Reading a minibinder's interface with a RICIN domain protein

The surface covered by this 88-residue minibinder included an exposed strand, a neighboring hydrophobic patch and several loops. It belonged to the target, a RICIN domain-containing protein from Streptomyces longwoodensis. Every structure and binding effect described here was predicted by computer, and none was measured.

Target sequence: MHKWNDGTVQLKNANTNRCMFDSNDQGFTTRPCDSSANQSWYVHRWADNTLELKNQATTRCIDDSNLGFRTLGCNAGQFQSWF

Starting binder: QEYQIEFNFKVPGLSDLQVFSLIELMIQAFGLPGSEEVRKEYEERFKKRIESYRKKGSPEMKKSLDELEASAKKDAEELRNALLEVLQ

Computed backbone of the complex, before any changes:
């Protein structure tokens, strides 16, 4: 059996009880965990088996490059591909 | 949200995002089978980033970073498996 939708995940630091959060007005940060779209991430798998994490509210992707760890417009580049 | 994925690290002096960034590099370093060249690249980035924090960190931060580094492979594998379960 399989799922047809990419599931949404919440990414929680159990030590701090805060969740990864992205928004247009508050930026990429953490907040107390809630059910908002700002703390909901779609998980997509690319053909090379790397994963993309795309924010449900902002539609931006987690990006890690020498310019920082942040969210950017999704570009399928190596800095937004996980695994 | 359909799923919650947890990590459990505390590093004095680092923000939650900085901790996530270290875990992200370890997840990529222990990524899917067959990615040895990619794995080594992300291991190198992880070591550089953790060392940059360690160089200027308090004794407490250095200890926490040592503990994170010591458990990182196992914790990254657990988080990777949780993410892969979402895709099933």

Each round edited the binder and compared it with the parent, the best design up to that point.

1. Consider N8F, L17A, E24M and R80W, which together were predicted to worsen binding. Binder Ala17 was too short to fill the space Leu17 had occupied against target Phe28, Thr29, Thr30 and Phe69. That loss may have outweighed moving a negative charge away from target Asp64, although no edit was isolated. The parent stayed.

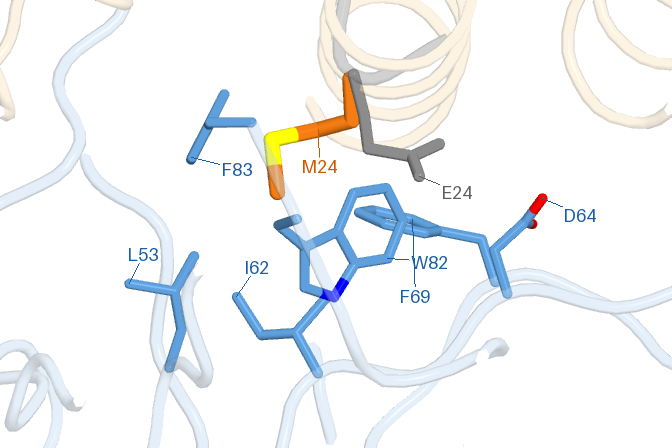
E24M near target Asp64, Phe69 and Trp82, with the old side chain gray, the new one orange and target residues blue. Throughout, dashed lines are the polar contacts of just the one model drawn; some don't hold up in repeat predictions, and the text doesn't count them.

2. Our calculations indicated that Y3F, F20G, R45Y and L83I strongly disfavored complex formation. The binder could not be placed reliably, leaving the new contacts unknown. In the parent, binder Phe20 had rested on target Leu11, Met20 and Phe69, and binder Arg45 had paired with target Asp64. Losing either could plausibly have hurt.

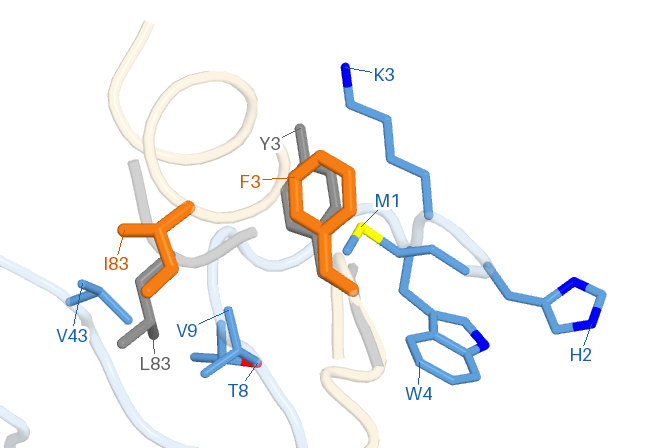
Y3F and L83I, with target Trp4, Thr8, Val9 and Val43.

3. Status of D16E and E24Q: predicted affinity diminished versus the parent. On the binder's first helix, the longer Glu16 kept the salt bridge to target Arg18 but lost hydrogen bonds to target Asn13 and Thr30. Binder Gln24 removed the like charge beside target Asp64, so the pair offered no clear culprit.

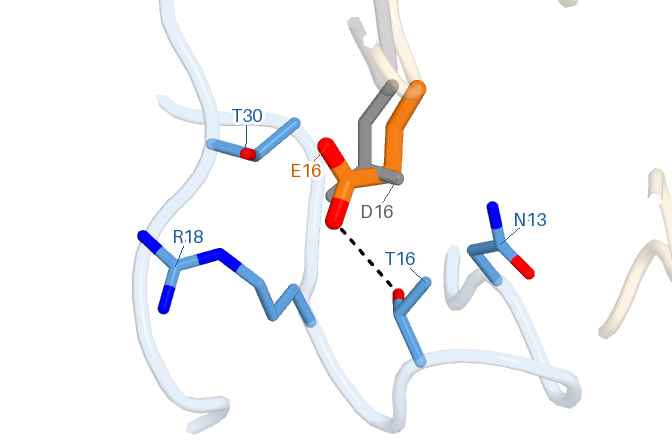
D16E among target Asn13, Thr16, Arg18 and Thr30.

4. Here's my read on Y3V, N8Q, F20Y and E24N: probably a loss in affinity, going by the prediction. No trustworthy arrangement of the complex emerged. A hydroxyl at binder position 20 might have suited the hydrophobic patch poorly, but that remained a guess.

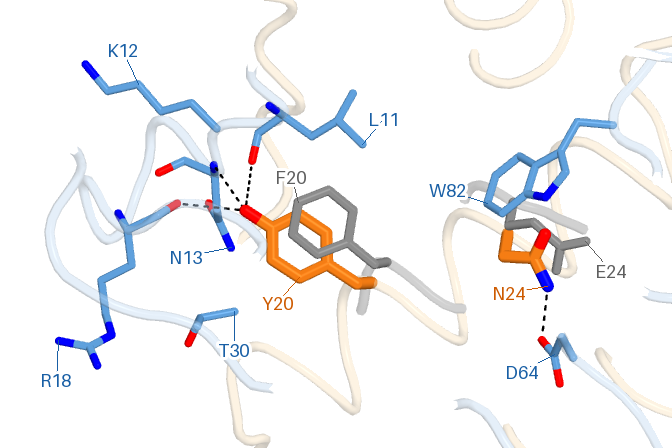
F20Y and E24N, with target Leu11, Asp64 and Trp82.

5. Consider Q28N and G34A, which were predicted to improve binding. Near the end of the binder's first helix, Gln28 had only grazed the target, whereas the shorter Asn28 hydrogen-bonded to the backbone of target Ser81 and Phe83. In the following binder loop, Ala34 laid its methyl group against that same phenylalanine. Both edits entered the parent.

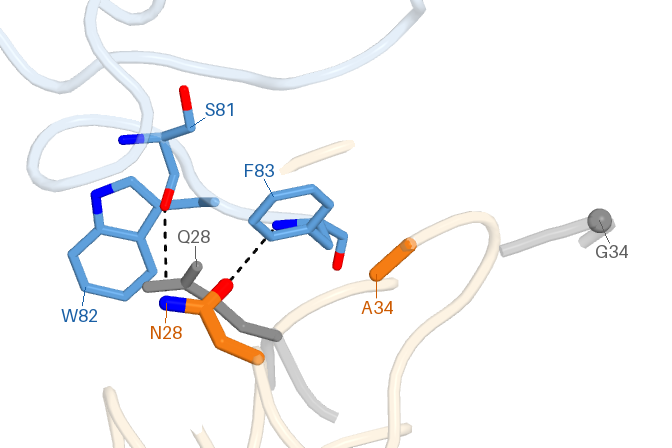
Q28N and G34A beside target Ser81, Trp82 and Phe83.

6. Our calculations indicated that E2K, F9R, P33N and L87A favored complex formation. Binder Asn33 gave its loop a hydrogen bond to the backbone of target Asn49, which proline had not offered. Binder Lys2 lost backbone bonding to target Thr8, though its charge may have better suited nearby target Asp6. Binder Arg9 kept the existing backbone bond, and Ala87 gave up contact with target Val43. All four were carried forward, sharing the credit.

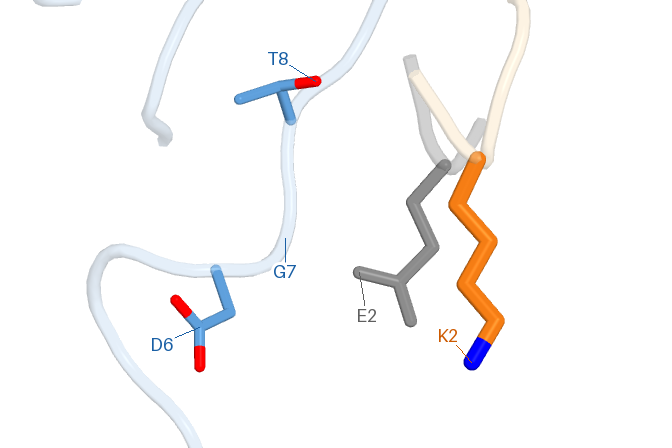
E2K near target Asp6, Gly7 and Thr8.

7. Status of L17I and V38F: predicted affinity retained from the parent. Binder Ile17 preserved leucine's contacts with target Met20, Phe28, Thr29 and Thr30, and also reached Phe69, as suited a similar hydrophobic side chain. Phe38, on the binder's second helix, added contact with target Gln78 without evident benefit. Neither was kept.

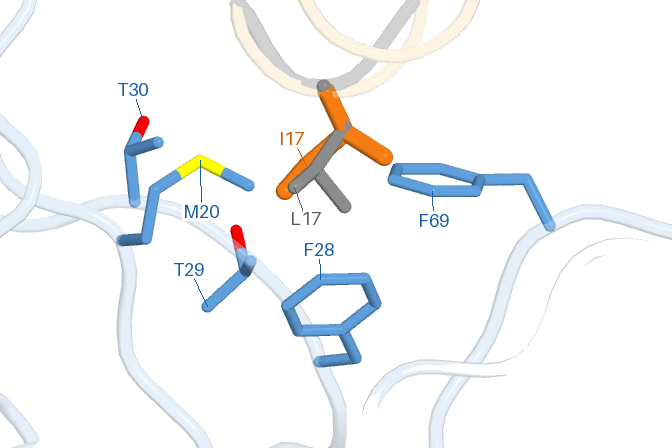
L17I against target Met20, Phe28, Thr29, Thr30 and Phe69.

8. Here's my read on D16I and N33M: probably no real difference in computed affinity. Binder Ile16 surrendered aspartate's hydrogen bonds and its salt bridge to target Arg18, yet still lay against target Asn13, Thr16 and Thr30. Binder Met33 spread over target Asn49, Thr50 and Phe83. Either the polar network was dispensable or the new contacts compensated. The parent was unchanged.

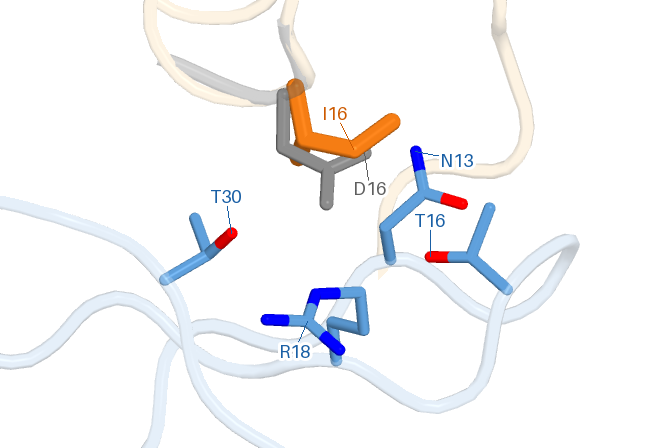
D16I among target Asn13, Thr16, Arg18 and Thr30.

9. Consider F7N and R45Y, which were predicted to worsen binding sharply. Asn7 kept the binder strand's backbone pairing with target Lys12 and Ala14, but lost the ring's contact with Lys12. Binder Tyr45 settled against target Ser65, Asn66 and Phe79, abandoning the salt bridge and hydrogen bond to Asp64. Both changes may have contributed.

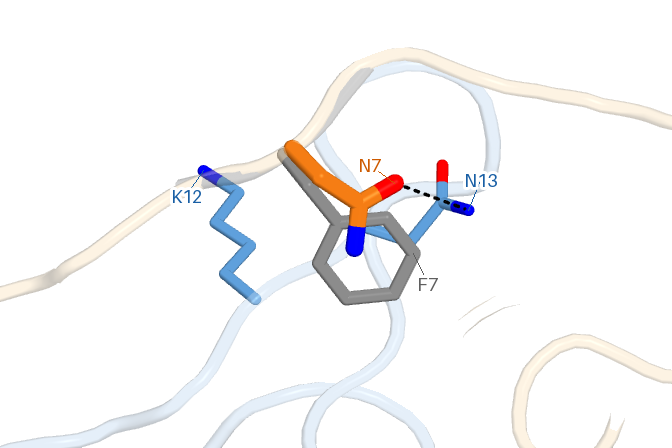
F7N beside target Lys12 and Asn13.

10. Our calculations indicated that F20I and N33S were neutral toward complex formation. Binder Ile20 still met target Met20 and Phe69, though no longer Trp82, suggesting that an aliphatic side chain could serve here. Binder Ser33 moved the loop's hydrogen bond from the backbone of target Asn49 to that of Asp48. Neither was adopted.

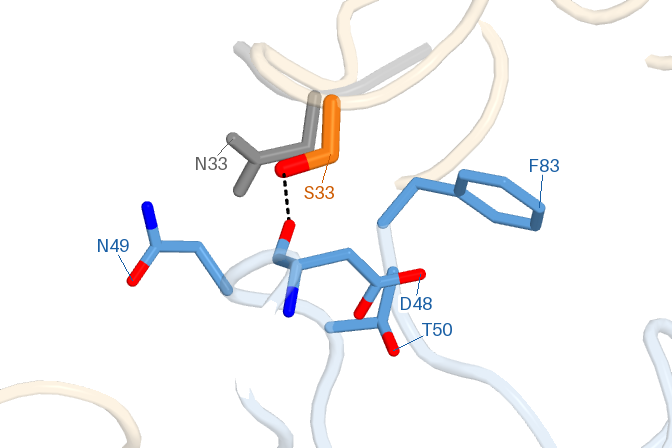
N33S near target Asp48, Asn49, Thr50 and Phe83.

11. Status of L17K and N33D: predicted affinity diminished versus the parent. Binder Lys17 hydrogen-bonded to the backbone of target Phe28 but withdrew from Met20, Thr29 and Thr30. Binder Asp33, whose side chain could not donate a hydrogen bond, lost the link to target Asn49. Charge may have been unwelcome at either site.

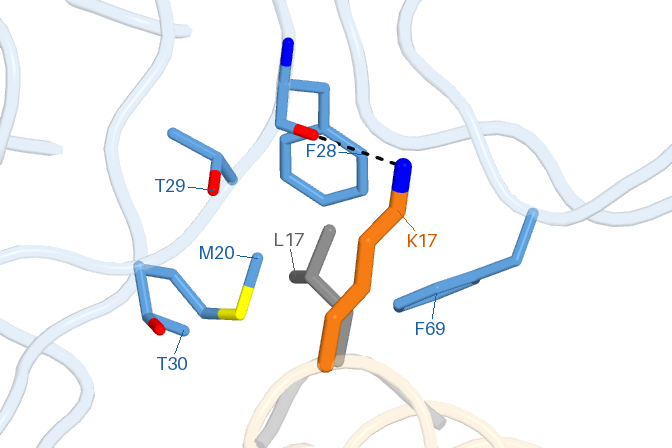
L17K near target Met20, Phe28, Thr30 and Phe69.

12. Here's my read on N8P, L17N, E24L and E41Y: probably a loss in modelled affinity. Like lysine, binder Asn17 traded much of leucine's snug fit for a hydrogen bond to the backbone of target Phe28. Binder Pro8 lost contact with target Ala14, Leu24 remained against target Phe69 and Trp82, and Tyr41 hardly engaged. Position 17 was a recurring suspect, though never tested alone.

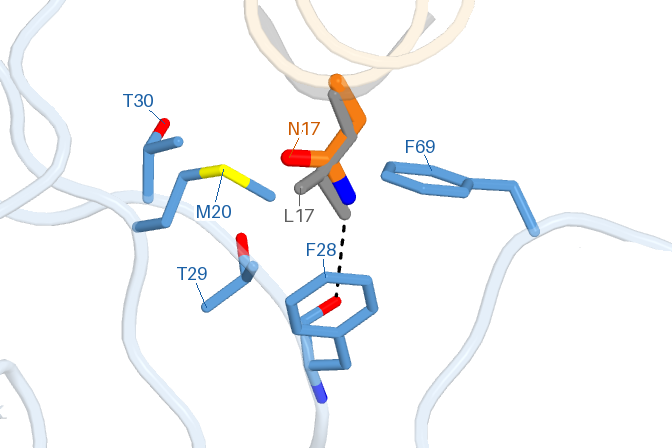
L17N near target Met20, Phe28, Thr30 and Phe69.

13. Consider R49Y, which was predicted to worsen binding greatly. From the binder's second helix, Arg49 had formed a salt bridge with target Asp64, while the neutral tyrosine merely brushed target Ser65. Because this edit came alone, it gave the clearest evidence that a positive partner for Asp64 mattered.

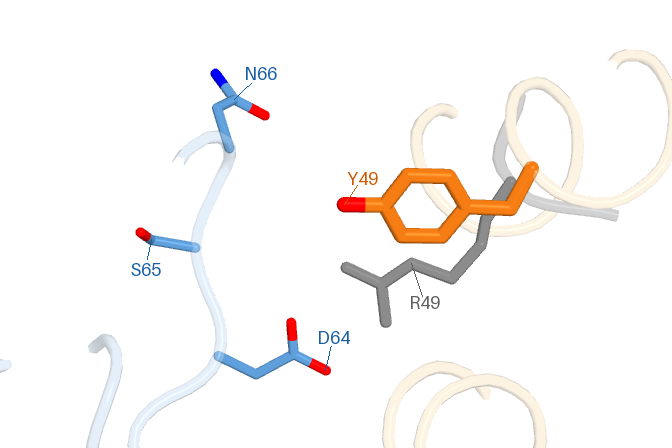
R49Y near target Asp64, Ser65 and Asn66.

14. Our calculations indicated that F7D disfavored complex formation. The binder strand kept its backbone hydrogen bonds, but Asp7 lost phenylalanine's side-chain contacts with target Lys12 and Asn13. Together with round 9, this suggested that the strand needed hydrophobic bulk here as well as backbone pairing.

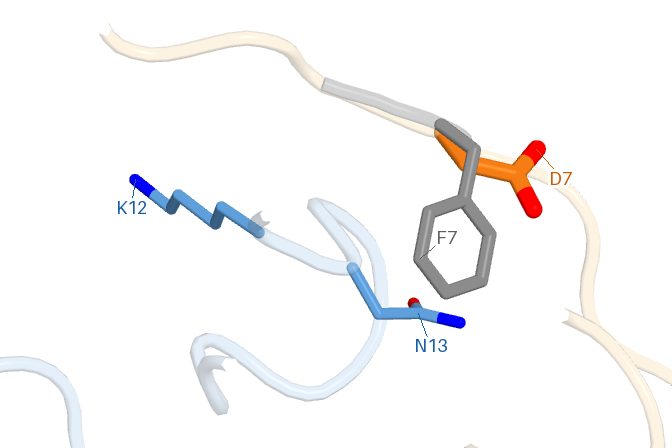
F7D beside target Lys12 and Asn13.

15. Status of G31S: predicted affinity improved over the parent. In the loop after the binder's first helix, glycine had scarcely reached target Phe83. Serine nestled against that residue and hydrogen-bonded to its backbone. A small hydroxyl-bearing side chain apparently fitted well, even though binder Leu32 lost its own backbone bond there. Ser31 joined the parent.

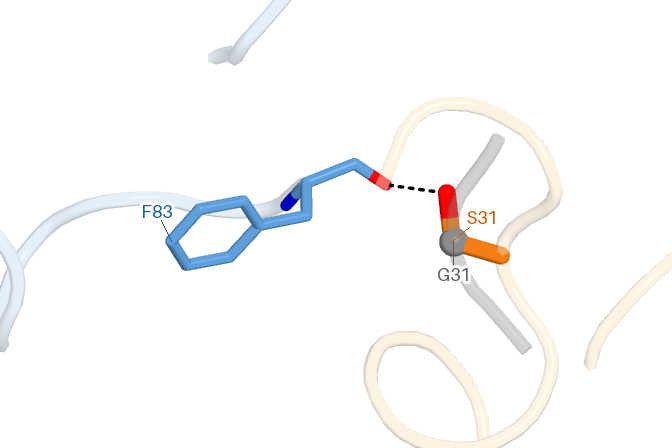
G31S beside target Phe83.

16. Here's my read on E24M, F30A and D75E: probably a gain in computed affinity. Binder Met24 kept contact with target Phe69 and Trp82 while removing glutamate's likely repulsion from target Asp64. Binder positions 30 and 75 had no lasting target contact before or after, making Met24 the likeliest contributor, without proof. The same edit had appeared in round 1, where its companions may have masked a benefit. All three were carried forward.

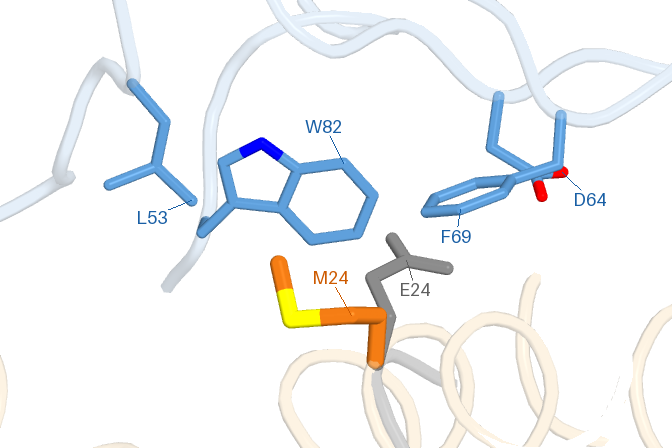
E24M among target Leu53, Asp64, Phe69 and Trp82.

17. Consider N8H, L17Y and I27R, which were predicted to worsen binding markedly. Binder Tyr17 still touched target Phe28 and Phe69, exchanging Thr29 for Met20. Binder His8 stayed near target Ala14 and Asn15, and Arg27 gained a hydrogen bond to the backbone of target Phe83. These contacts did not explain so large a decline.

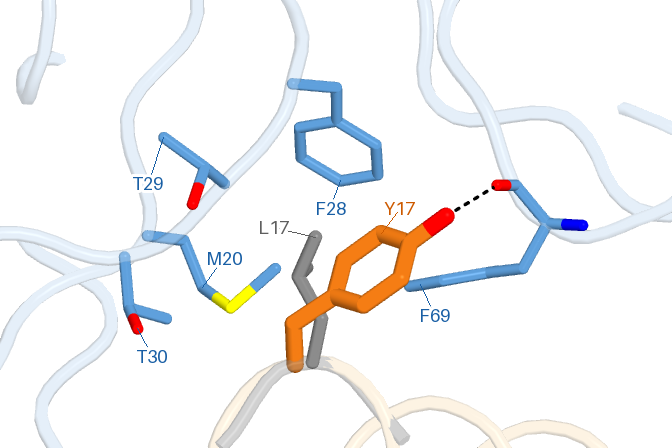
L17Y near target Met20, Phe28, Thr29 and Phe69.

18. Our calculations indicated that K10T was neutral toward complex formation. In the loop after the binder's strand, the shorter threonine kept contact with target Asn15 but no longer reached Thr16. Lysine's length and charge seemed to matter little, and the parent stayed.

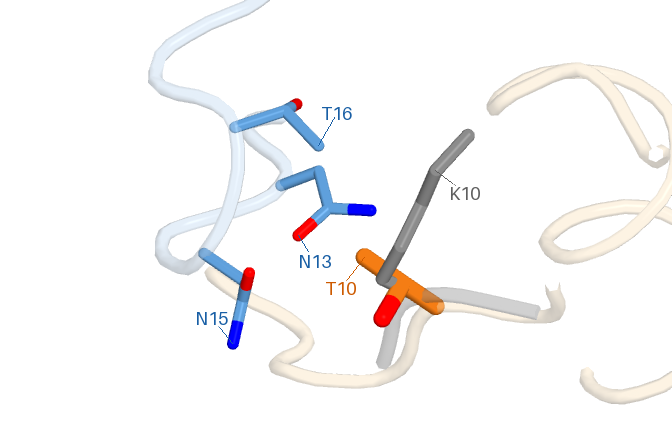
K10T near target Asn13, Asn15 and Thr16.

The best design came from round 16 and was predicted to bind far better than the start, with a confidently modelled interface. It carried E2K, F9R, E24M, Q28N, F30A, G31S, P33N, G34A, D75E and L87A.

Final binder: QKYQIEFNRKVPGLSDLQVFSLIMLMINAASLNASEEVRKEYEERFKKRIESYRKKGSPEMKKSLDELEASAKKEAEELRNALLEVAQ

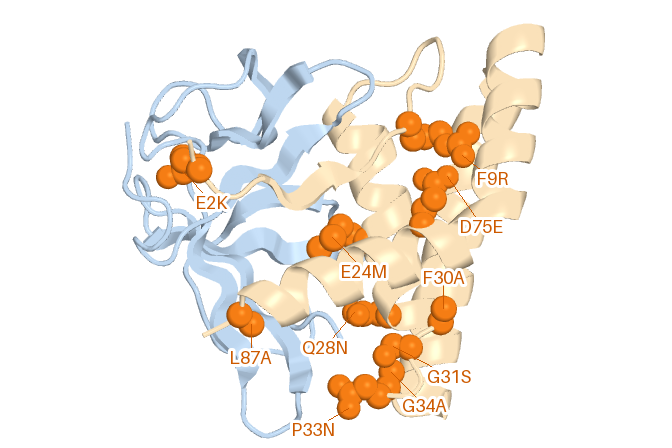
The whole final complex, with the target pale blue, the binder pale orange and side chains that differ from the start as orange spheres.

The predictions favored a binder strand paired with target Gln10, Lys12 and Ala14, with phenylalanine at binder position 7. They favored leucine or isoleucine at binder position 17, phenylalanine or isoleucine at 20, and probably methionine at 24, covering the patch around target Met20, Phe69 and Trp82. Target Asp64 was best met by arginine at binder position 49, and probably at 45 too. Around target Phe83, small side chains did well: binder Asn28 and Ser31 for hydrogen bonds, and Ala34 for close contact.

Judging by the predictions, the things to avoid were replacing those arginines with tyrosine and putting a small polar residue at binder position 7. On evidence from combined edits only, so were tiny, polar or aromatic residues at 17, glycine or tyrosine at 20, and aspartate at 33.